Side-chain recognition between a minibinder and a pyridoxamine 5'-phosphate oxidase domain protein

The target was a pyridoxamine 5'-phosphate oxidase N-terminal domain-containing protein from Candidatus Schekmanbacteria, or one domain of it: MAKISAPKVTGGLKKAMEASGVRLKENLTSEKVEQAIIEYLDENNVLHLATVSKDSEPRATPIEYRNKGLTIYLFSEGGIKIINIKNNPKVSVSIASPYNRHKDYFGSRGLQIWGKAHVYTKKENPDVFRECLSVMQINENMLPSDFLFKVIKIEPDRGKYMDARKGFWSVTWVK

The starting design was a 64-residue minibinder: MFNEYTKKELKRARKIIRKAMKAKGIDDMDYYDDDDWAGGTPTERAVRALRAGLSDEAVEKYFR

Here is the predicted structure of the unmutated complex.
């Protein structure tokens, strides 16, 4: 079972939350937190993928994704992120929703996920490749057969979730 | 993604991208620094440029 933690909110922040109608969820379970994260993933279609080069150069790539539960799938033609992942599979992901702090200070929503990425191709991993195409709703028959497509599967290790209006304040999930 | 494009369009676009890669001395897509992007992969963006009326040569210039 995943471990869940969240900071105890006290003092002025608690008063501000109460005055604004924010009610943080009590007795968070792994199931409740995982479901909230999955719902947030389902509401979005672009993430920012962080990879690192052999020389420690960070790379942030805004890229379309699909998820199946907490597992994240990316479809790729290539690029430097592939080299980075092959050298170091440790990645992170962020998603944030636009908000206006002057309209609602507690309206921010966001997710960070740390995990491991693996690159799959049709030749080397046909079953995983097909699974990823299915999750991503890509029709394999539409793909040129002579192009080397890649799928990136990201398996999460831990994350942080923020959605105060839904009762989640800086909630940490650890697999 | 890709489902909205024909195989013919994808092959035409990929040929243009390969030509741009060759002009940069790159033969492996993993070393190509214009990678996947929110709003489309290089091939998808090339198809959209062709649909917008750009010539193969004009599209190639964007990817060099």
């Amino acid at each position: 079972m995943a471990k869940i933690s969240a900071p105890k909110v006290t003092g002025g922040l608690k008063k501000a939350m109460e005055a604004s109608g924010v009610r943080l969820k009590e007795n968070l379970t792994s199931e409740k937190v995982e479901q909230a994260i999955i719902e947030y993933l389902d509401e979005n279609n672009v993430l920012h993928l962080a990879t690192v080069s052999k020389d420690s150069e960070p790379r942030a790539t805004p890229i379309e994704y699909r998820n199946k539960g907490l597992t994240i799938y990316l479809f790729s033609e290539g690029g430097i992120k592939i080299i980075n992942i092959k050298n170091n599979p440790k990645v992170s992901v962020s998603i944030a929703s636009p908000y206006n702090r002057h309209k609602d200070y507690f309206g921010s929503r966001g997710l960070q996920i740390w995990g491991k990425a693996h690159v799959y191709t049709k030749k080397e991993n046909p079953d995983v490749f097909r699974e990823c195409l299915s999750v991503m709703q890509i029709n394999e028959n539409m793909l040129p057969s002579d192009f080397l497509f890649k799928v990136i599967k990201i398996e999460p290790d831990r994350g942080k979730y923020m959605d105060a209006r839904k009762g989640f304040w800086s909630v940490t999930w650890v697999k | 993604m890709f489902n909205e494009y024909t195989k013919k369009e994808l092959k035409r676009a990929r040929k243009i991208i390969r030509k741009a890669m060759k002009a940069k001395g790159i033969d492996d897509m993993d070393y190509y620094d214009d990678d996947d992007w929110a709003g489309g992969t290089p091939t998808e963006r090339a198809v959209r440029a062709l649909r917008a009326g750009l010539s193969d040569e004009a599209v190639e210039k964007y990817f060099r």

The target site combined a hydrophobic surface (Phe75, Ile138, Leu143, Pro144, Phe147 and Phe149) with a stretch from Glu77 to Ile83 and the basic residues Arg59, Lys86 and Lys150. The binder's N-terminus and first helix covered the hydrophobic surface, its acidic loop met the basic residues, and the start of its second helix reached target Glu77. All structures and binding outcomes described here were computed, and none was measured by experiment.

1. D33E left predicted affinity about the same. Glutamate kept both the salt bridge and the backbone hydrogen bond to target Arg59, although it gave up the aspartate's contact with target Ile80. Either acid apparently served, and the starting design remained the current lead.

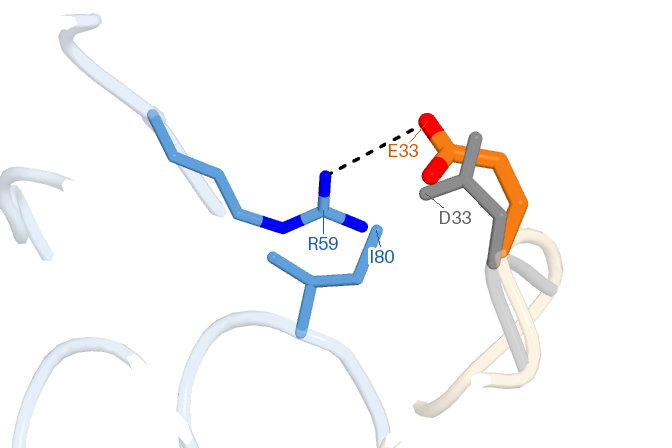
D33E beside target Arg59 and Ile80, with the old side chain in gray, the new one in orange and target residues in blue. In every panel, a dashed line is a polar contact in that particular model; only those that persist from model to model count as bonds in the text.

2. R14I brought a predicted gain. In the first helix, arginine had rested against target Phe147, whereas isoleucine engaged Pro144 as well. A compact, branched hydrocarbon probably suited these nonpolar rings better than a long, charged side chain. This variant became the current lead.

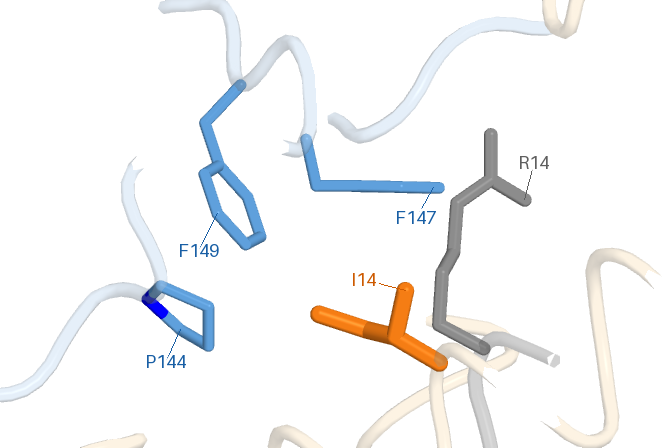
R14I with target Pro144, Phe147 and Phe149.

3. R18Y was strongly disfavored by the calculation. Arg18, farther along the binder's first helix, had formed a salt bridge with target Asp146 and a hydrogen bond to its backbone. The variant could not be placed reliably on the target, perhaps because a rigid, neutral ring could not replace that flexible, charged donor.

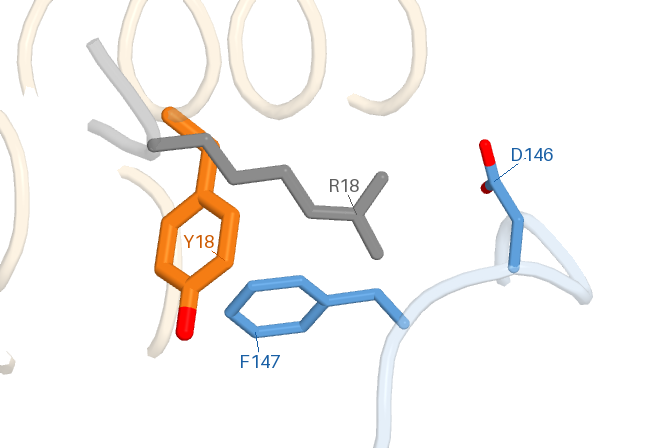
R18Y laid onto the earlier design's pose, near target Asp146 and Phe147.

4. With F2L, predicted affinity fell sharply. Near the binder's N-terminus, phenylalanine had nestled against target Phe75, Leu143 and Phe149. Leucine yielded no dependable model of the complex, so its contacts were unknown, but hydrophobic character alone seemed insufficient here.

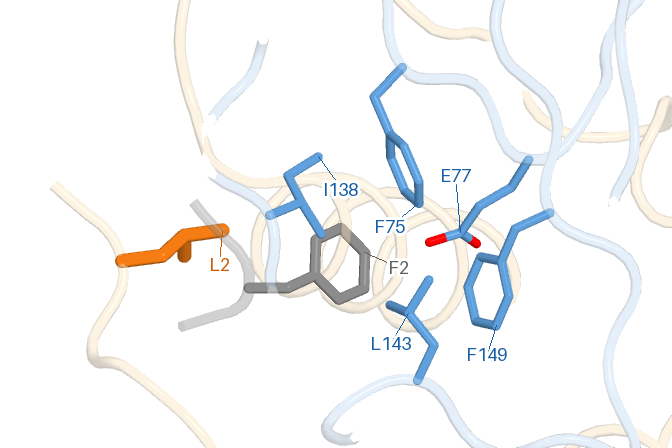
F2L superimposed on the earlier pose, among target Phe75, Ile138, Leu143 and Phe149.

5. Y32N made no appreciable difference to predicted affinity and was not kept. Both residues at this loop position only grazed target Gly79. The salt bridge from binder Arg18 to target Asp146 also disappeared, suggesting that this ion pair was not essential in itself.

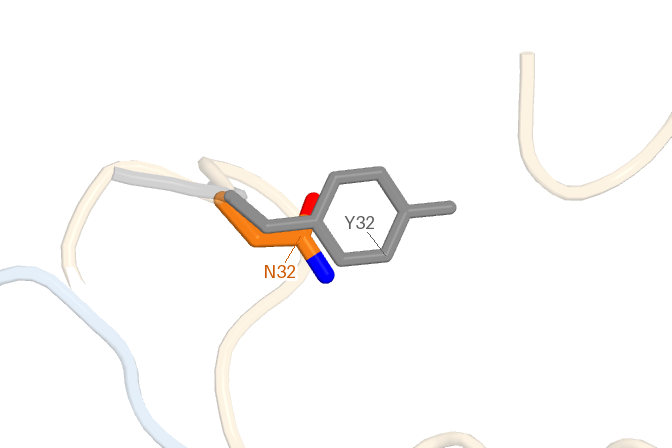
Y32N, with no target residue close enough to be drawn.

6. L10S, I14T and Y31F together gave a predicted loss. Binder position 10 still touched target Pro144, position 14 still met Pro144 and Phe147, and position 31 stayed against Ile83. Small hydroxyl-bearing side chains may have covered the nonpolar surface less well, although no single edit could be blamed.

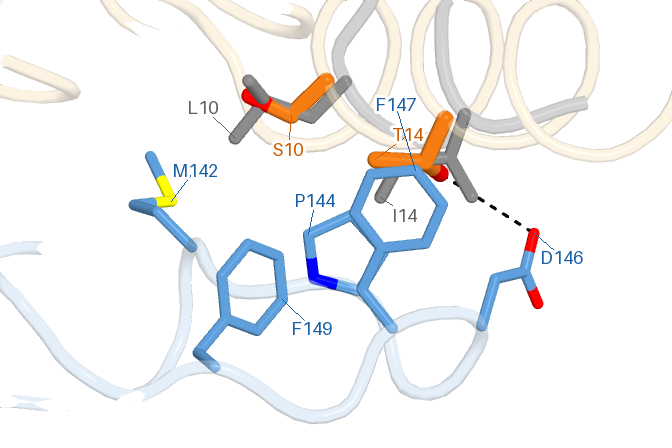
I14T and L10S near target Pro144, Phe147 and Phe149.

7. The combination F2A, L10I and T43V was expected to reduce affinity greatly. No trustworthy bound arrangement emerged. Alanine removed the ring that had met target Phe75, Leu143 and Phe149, while valine lacked threonine's hydroxyl for bonding to target Glu77. Either loss could have mattered, as could reshaping the side chain beside target Pro144.

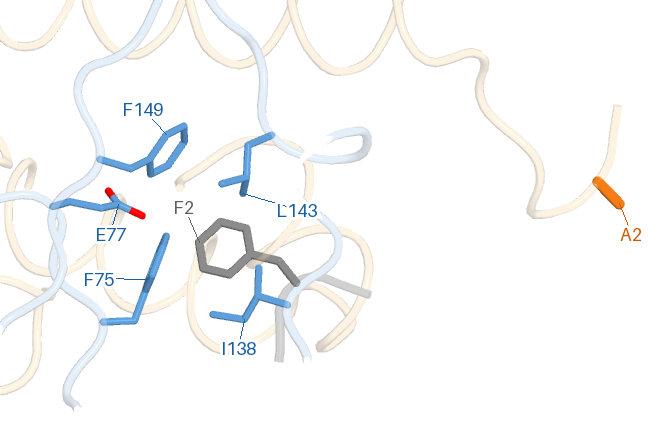
F2A laid onto the earlier pose, with target Phe75, Leu143 and Phe149.

8. Predicted affinity fell with N3S, L10S and I14V. Binder Asn3 had hydrogen-bonded to the backbone of target Gln137 and Asn139, which serine scarcely reached. Binder Ser10 and Val14 retained their predecessors' partners but offered less nonpolar surface. L10S had now appeared in two disfavored variants, though never alone.

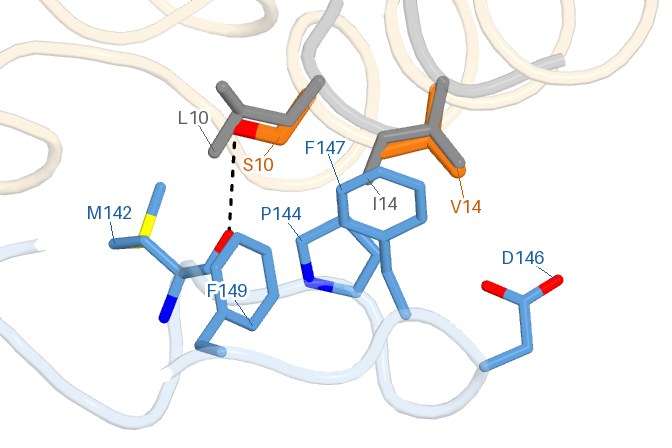
I14V and L10S beside target Pro144, Phe147 and Phe149.

9. R18A produced a large predicted loss. Alanine could supply neither the salt bridge to target Asp146 nor the hydrogen bond to its backbone, and the binder's placement became uncertain. Since both a small and a bulky neutral residue had fared badly, the position probably needed a long, positively charged donor.

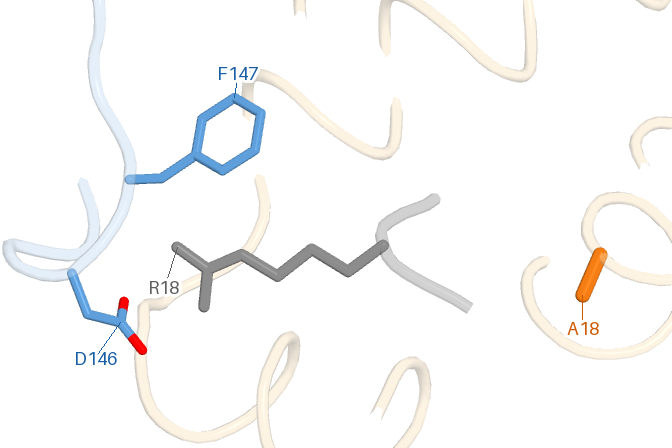
R18A overlaid on the earlier pose, next to target Asp146 and Phe147.

10. The calculation strongly disfavored I14F, D30R and Y31W in combination. Binder Asp30 had paired with target Lys150 and made a main-chain hydrogen bond with Ile80; arginine lost both and brought positive charge to a basic region. Binder Trp31 made no lasting contact, Phe14 and Leu10 lost target Pro144, and Arg18 parted from target Asp146. Charge reversal was a plausible cause, but it was not isolated.

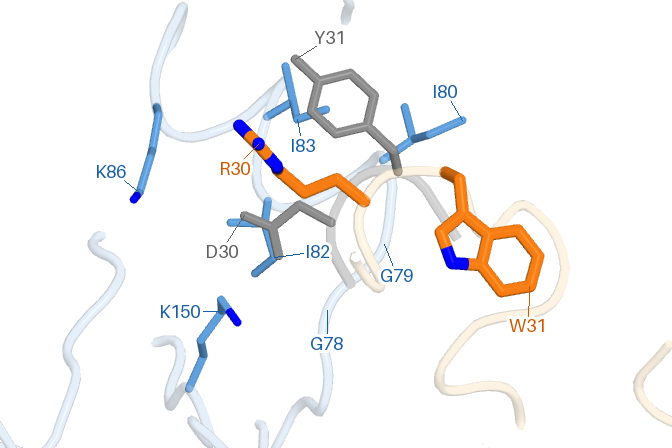
D30R and Y31W with target Ile80, Ile83, Lys86 and Lys150.

11. With F2I, R18K and V47T, predicted affinity rose. Binder Ile2 kept target Phe75 and Leu143 and exchanged Phe149 for Ile138. Binder Lys18 preserved the hydrogen bond to the target Asp146 backbone and lay against Phe147, without the salt bridge. Position 47 had no persistent target contact before or after. The edits could not be credited separately, and all three passed into the current lead.

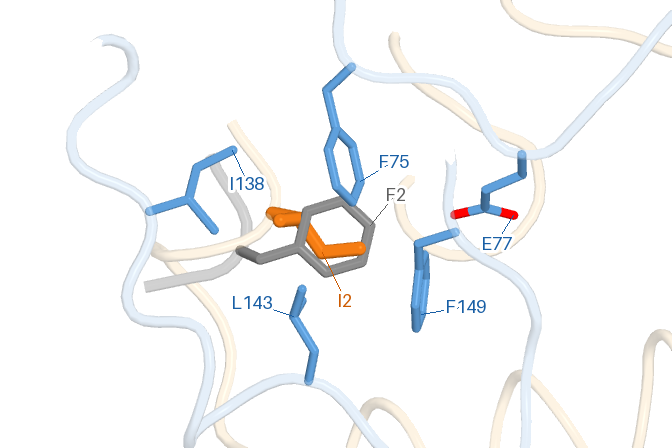
F2I among target Phe75, Ile138, Leu143 and Phe149.

12. L10E was expected to reduce affinity substantially. Glutamate still touched target Pro144, as leucine had, but binder Lys7 lost its hydrogen bond to the backbone of target Asn141. Holding a carboxylate against a nonpolar ring probably cost hydration and returned little.

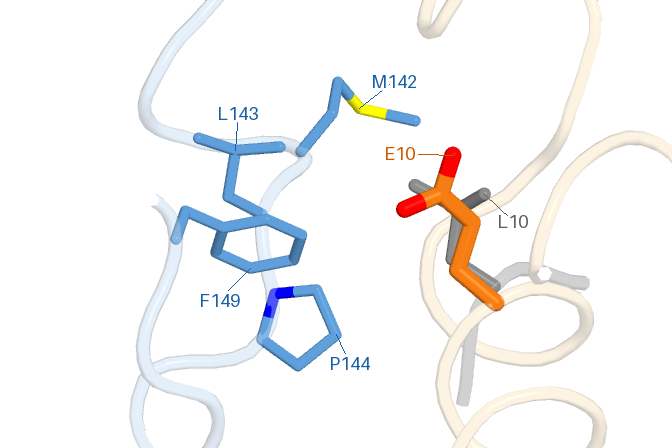
L10E near target Met142, Leu143, Pro144 and Phe149.

13. L50V was essentially neutral in the calculation. Neither residue at this second-helix position engaged the target consistently, which probably explained the indifference despite some shifted contacts elsewhere. The current lead was unchanged.

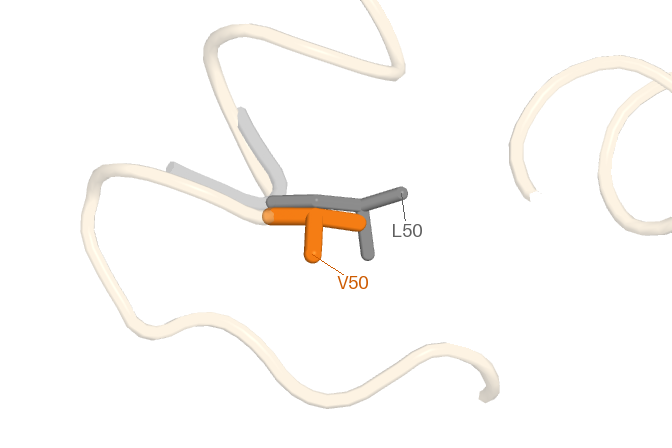
L50V, with no target residue near enough to appear.

14. A large predicted loss followed K7E, A38R and T43H. Binder Glu7 stayed against target Met142 and Pro144 but could not donate lysine's hydrogen bond to the Asn141 backbone. Binder Arg38 lost alanine's contacts with target Val46 and Pro62, including a main-chain hydrogen bond. Binder His43 kept the bonds to target Glu77, so the other two edits were the likelier, though unproven, causes.

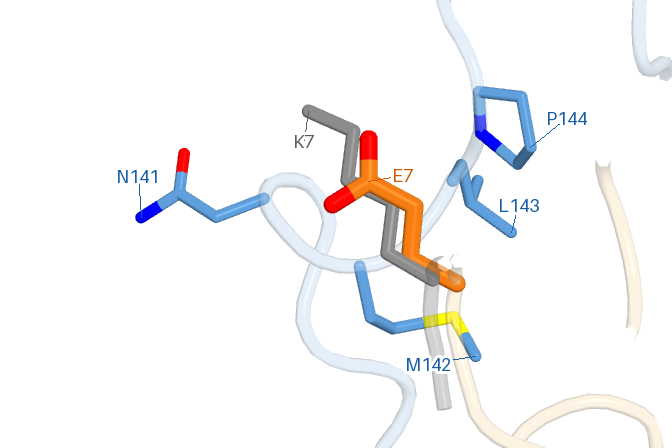
K7E beside target Asn141, Met142, Leu143 and Pro144.

15. I14R, restoring the starting residue, made predicted affinity fall steeply. Isoleucine had spanned target Pro144, Phe147 and Phe149, whereas arginine reached only Phe147. Binder Lys18 also lost its hold on target Asp146 and Phe147, suggesting that good packing at position 14 helped to seat the next turn of the helix.

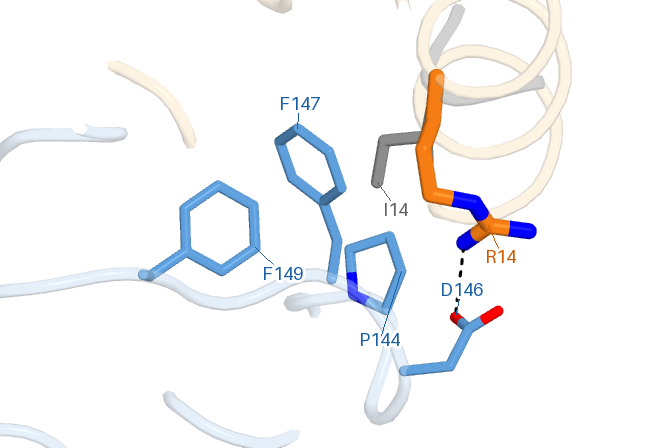
I14R with target Pro144, Asp146, Phe147 and Phe149.

16. I2V, K7F and E44N were together heavily disfavored by the calculation, and no reliable complex was obtained. Valine shortened the side chain that had met target Phe75, Ile138 and Leu143, and phenylalanine removed the donor to target Asn141. Any relief of repulsion between binder Glu44 and target Glu64 was apparently outweighed, though the individual effects remained unresolved.

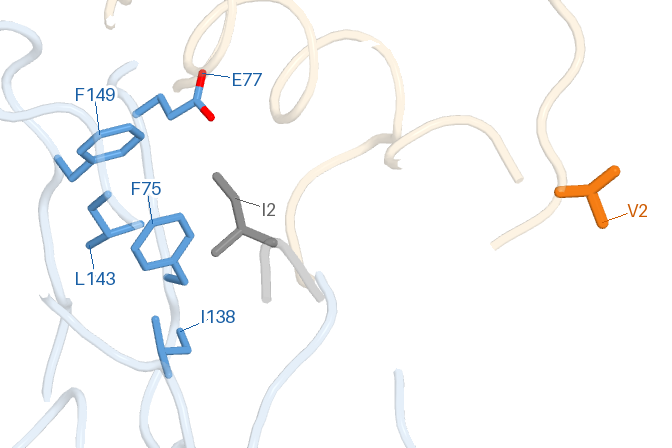
I2V laid onto the earlier pose, among target Phe75, Ile138 and Leu143.

17. Y31T was expected to enhance affinity. Tyrosine in this loop had leaned on target Ile83, while threonine only brushed Ile80 and Ile83, and binder Met29 lost contact with target Glu77. The contacts did not explain the gain. The variant became the current lead.

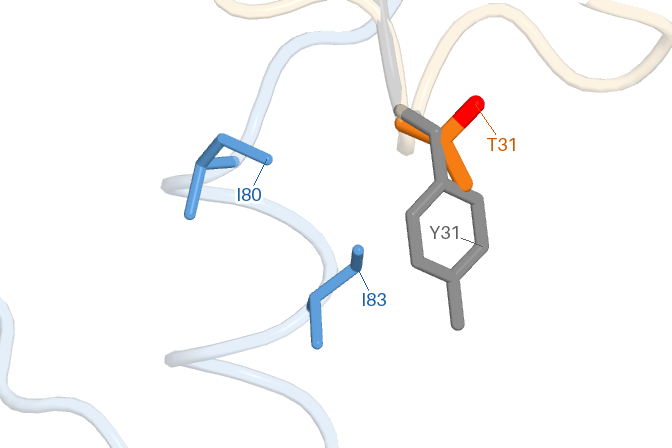
Y31T next to target Ile80 and Ile83.

18. I14R, applied to this current lead, again gave a large predicted loss. Arginine kept target Phe147 but surrendered Pro144 and Phe149. Binder Lys7 and Lys18 lost their hydrogen bonds to the backbone of target Asn141 and Asp146, respectively, supporting the inference that isoleucine helped to position the helix.

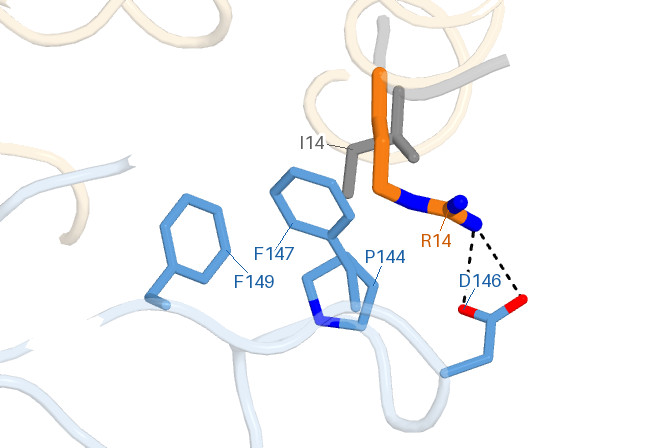
I14R beside target Pro144, Asp146, Phe147 and Phe149.

The best design was variant 17, which carried F2I, R14I, R18K, Y31T and V47T. It had a confidently modelled interface and showed a large predicted gain over the start.

Its sequence was: MINEYTKKELKRAIKIIKKAMKAKGIDDMDTYDDDDWAGGTPTERATRALRAGLSDEAVEKYFR

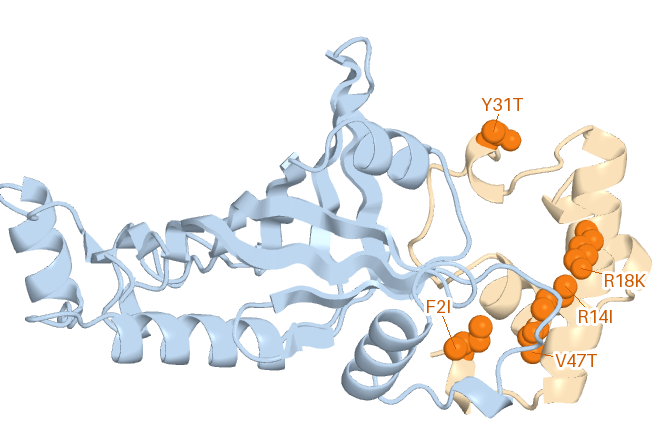
The whole final complex, with the target in pale blue, the binder in pale orange and side chains that differ from the start as orange spheres.

The predictions favored a binder helix with an aliphatic face against target Pro144, Phe147 and Phe149. Binder Leu10 and Ile14 supplied it, and a charge at either position (glutamate at 10, arginine at 14) was strongly disfavored. On either side, binder Lys7 and a long basic residue at 18 donated hydrogen bonds to the target backbone; alanine and tyrosine at 18 were costly. Position 2 appeared to need a hydrophobe of particular shape against target Phe75 and Leu143. Phenylalanine served, as did isoleucine alongside other edits, but leucine did not.

In the binder's loop, the favored designs kept acids at 30, 33 and 35 opposite target Lys86, Lys150 and Arg59, with glutamate tolerated at 33. They also kept a small Ala38 against target Pro62, and Thr41 and Thr43 bonded to target Glu77. Arginine at 30 or 38 looked best avoided, although that evidence came only from combined edits. Threonine was preferred to tyrosine at 31 for no evident structural reason, and the edits at 32 and 50, which had little or no target contact, left predicted affinity about where it was.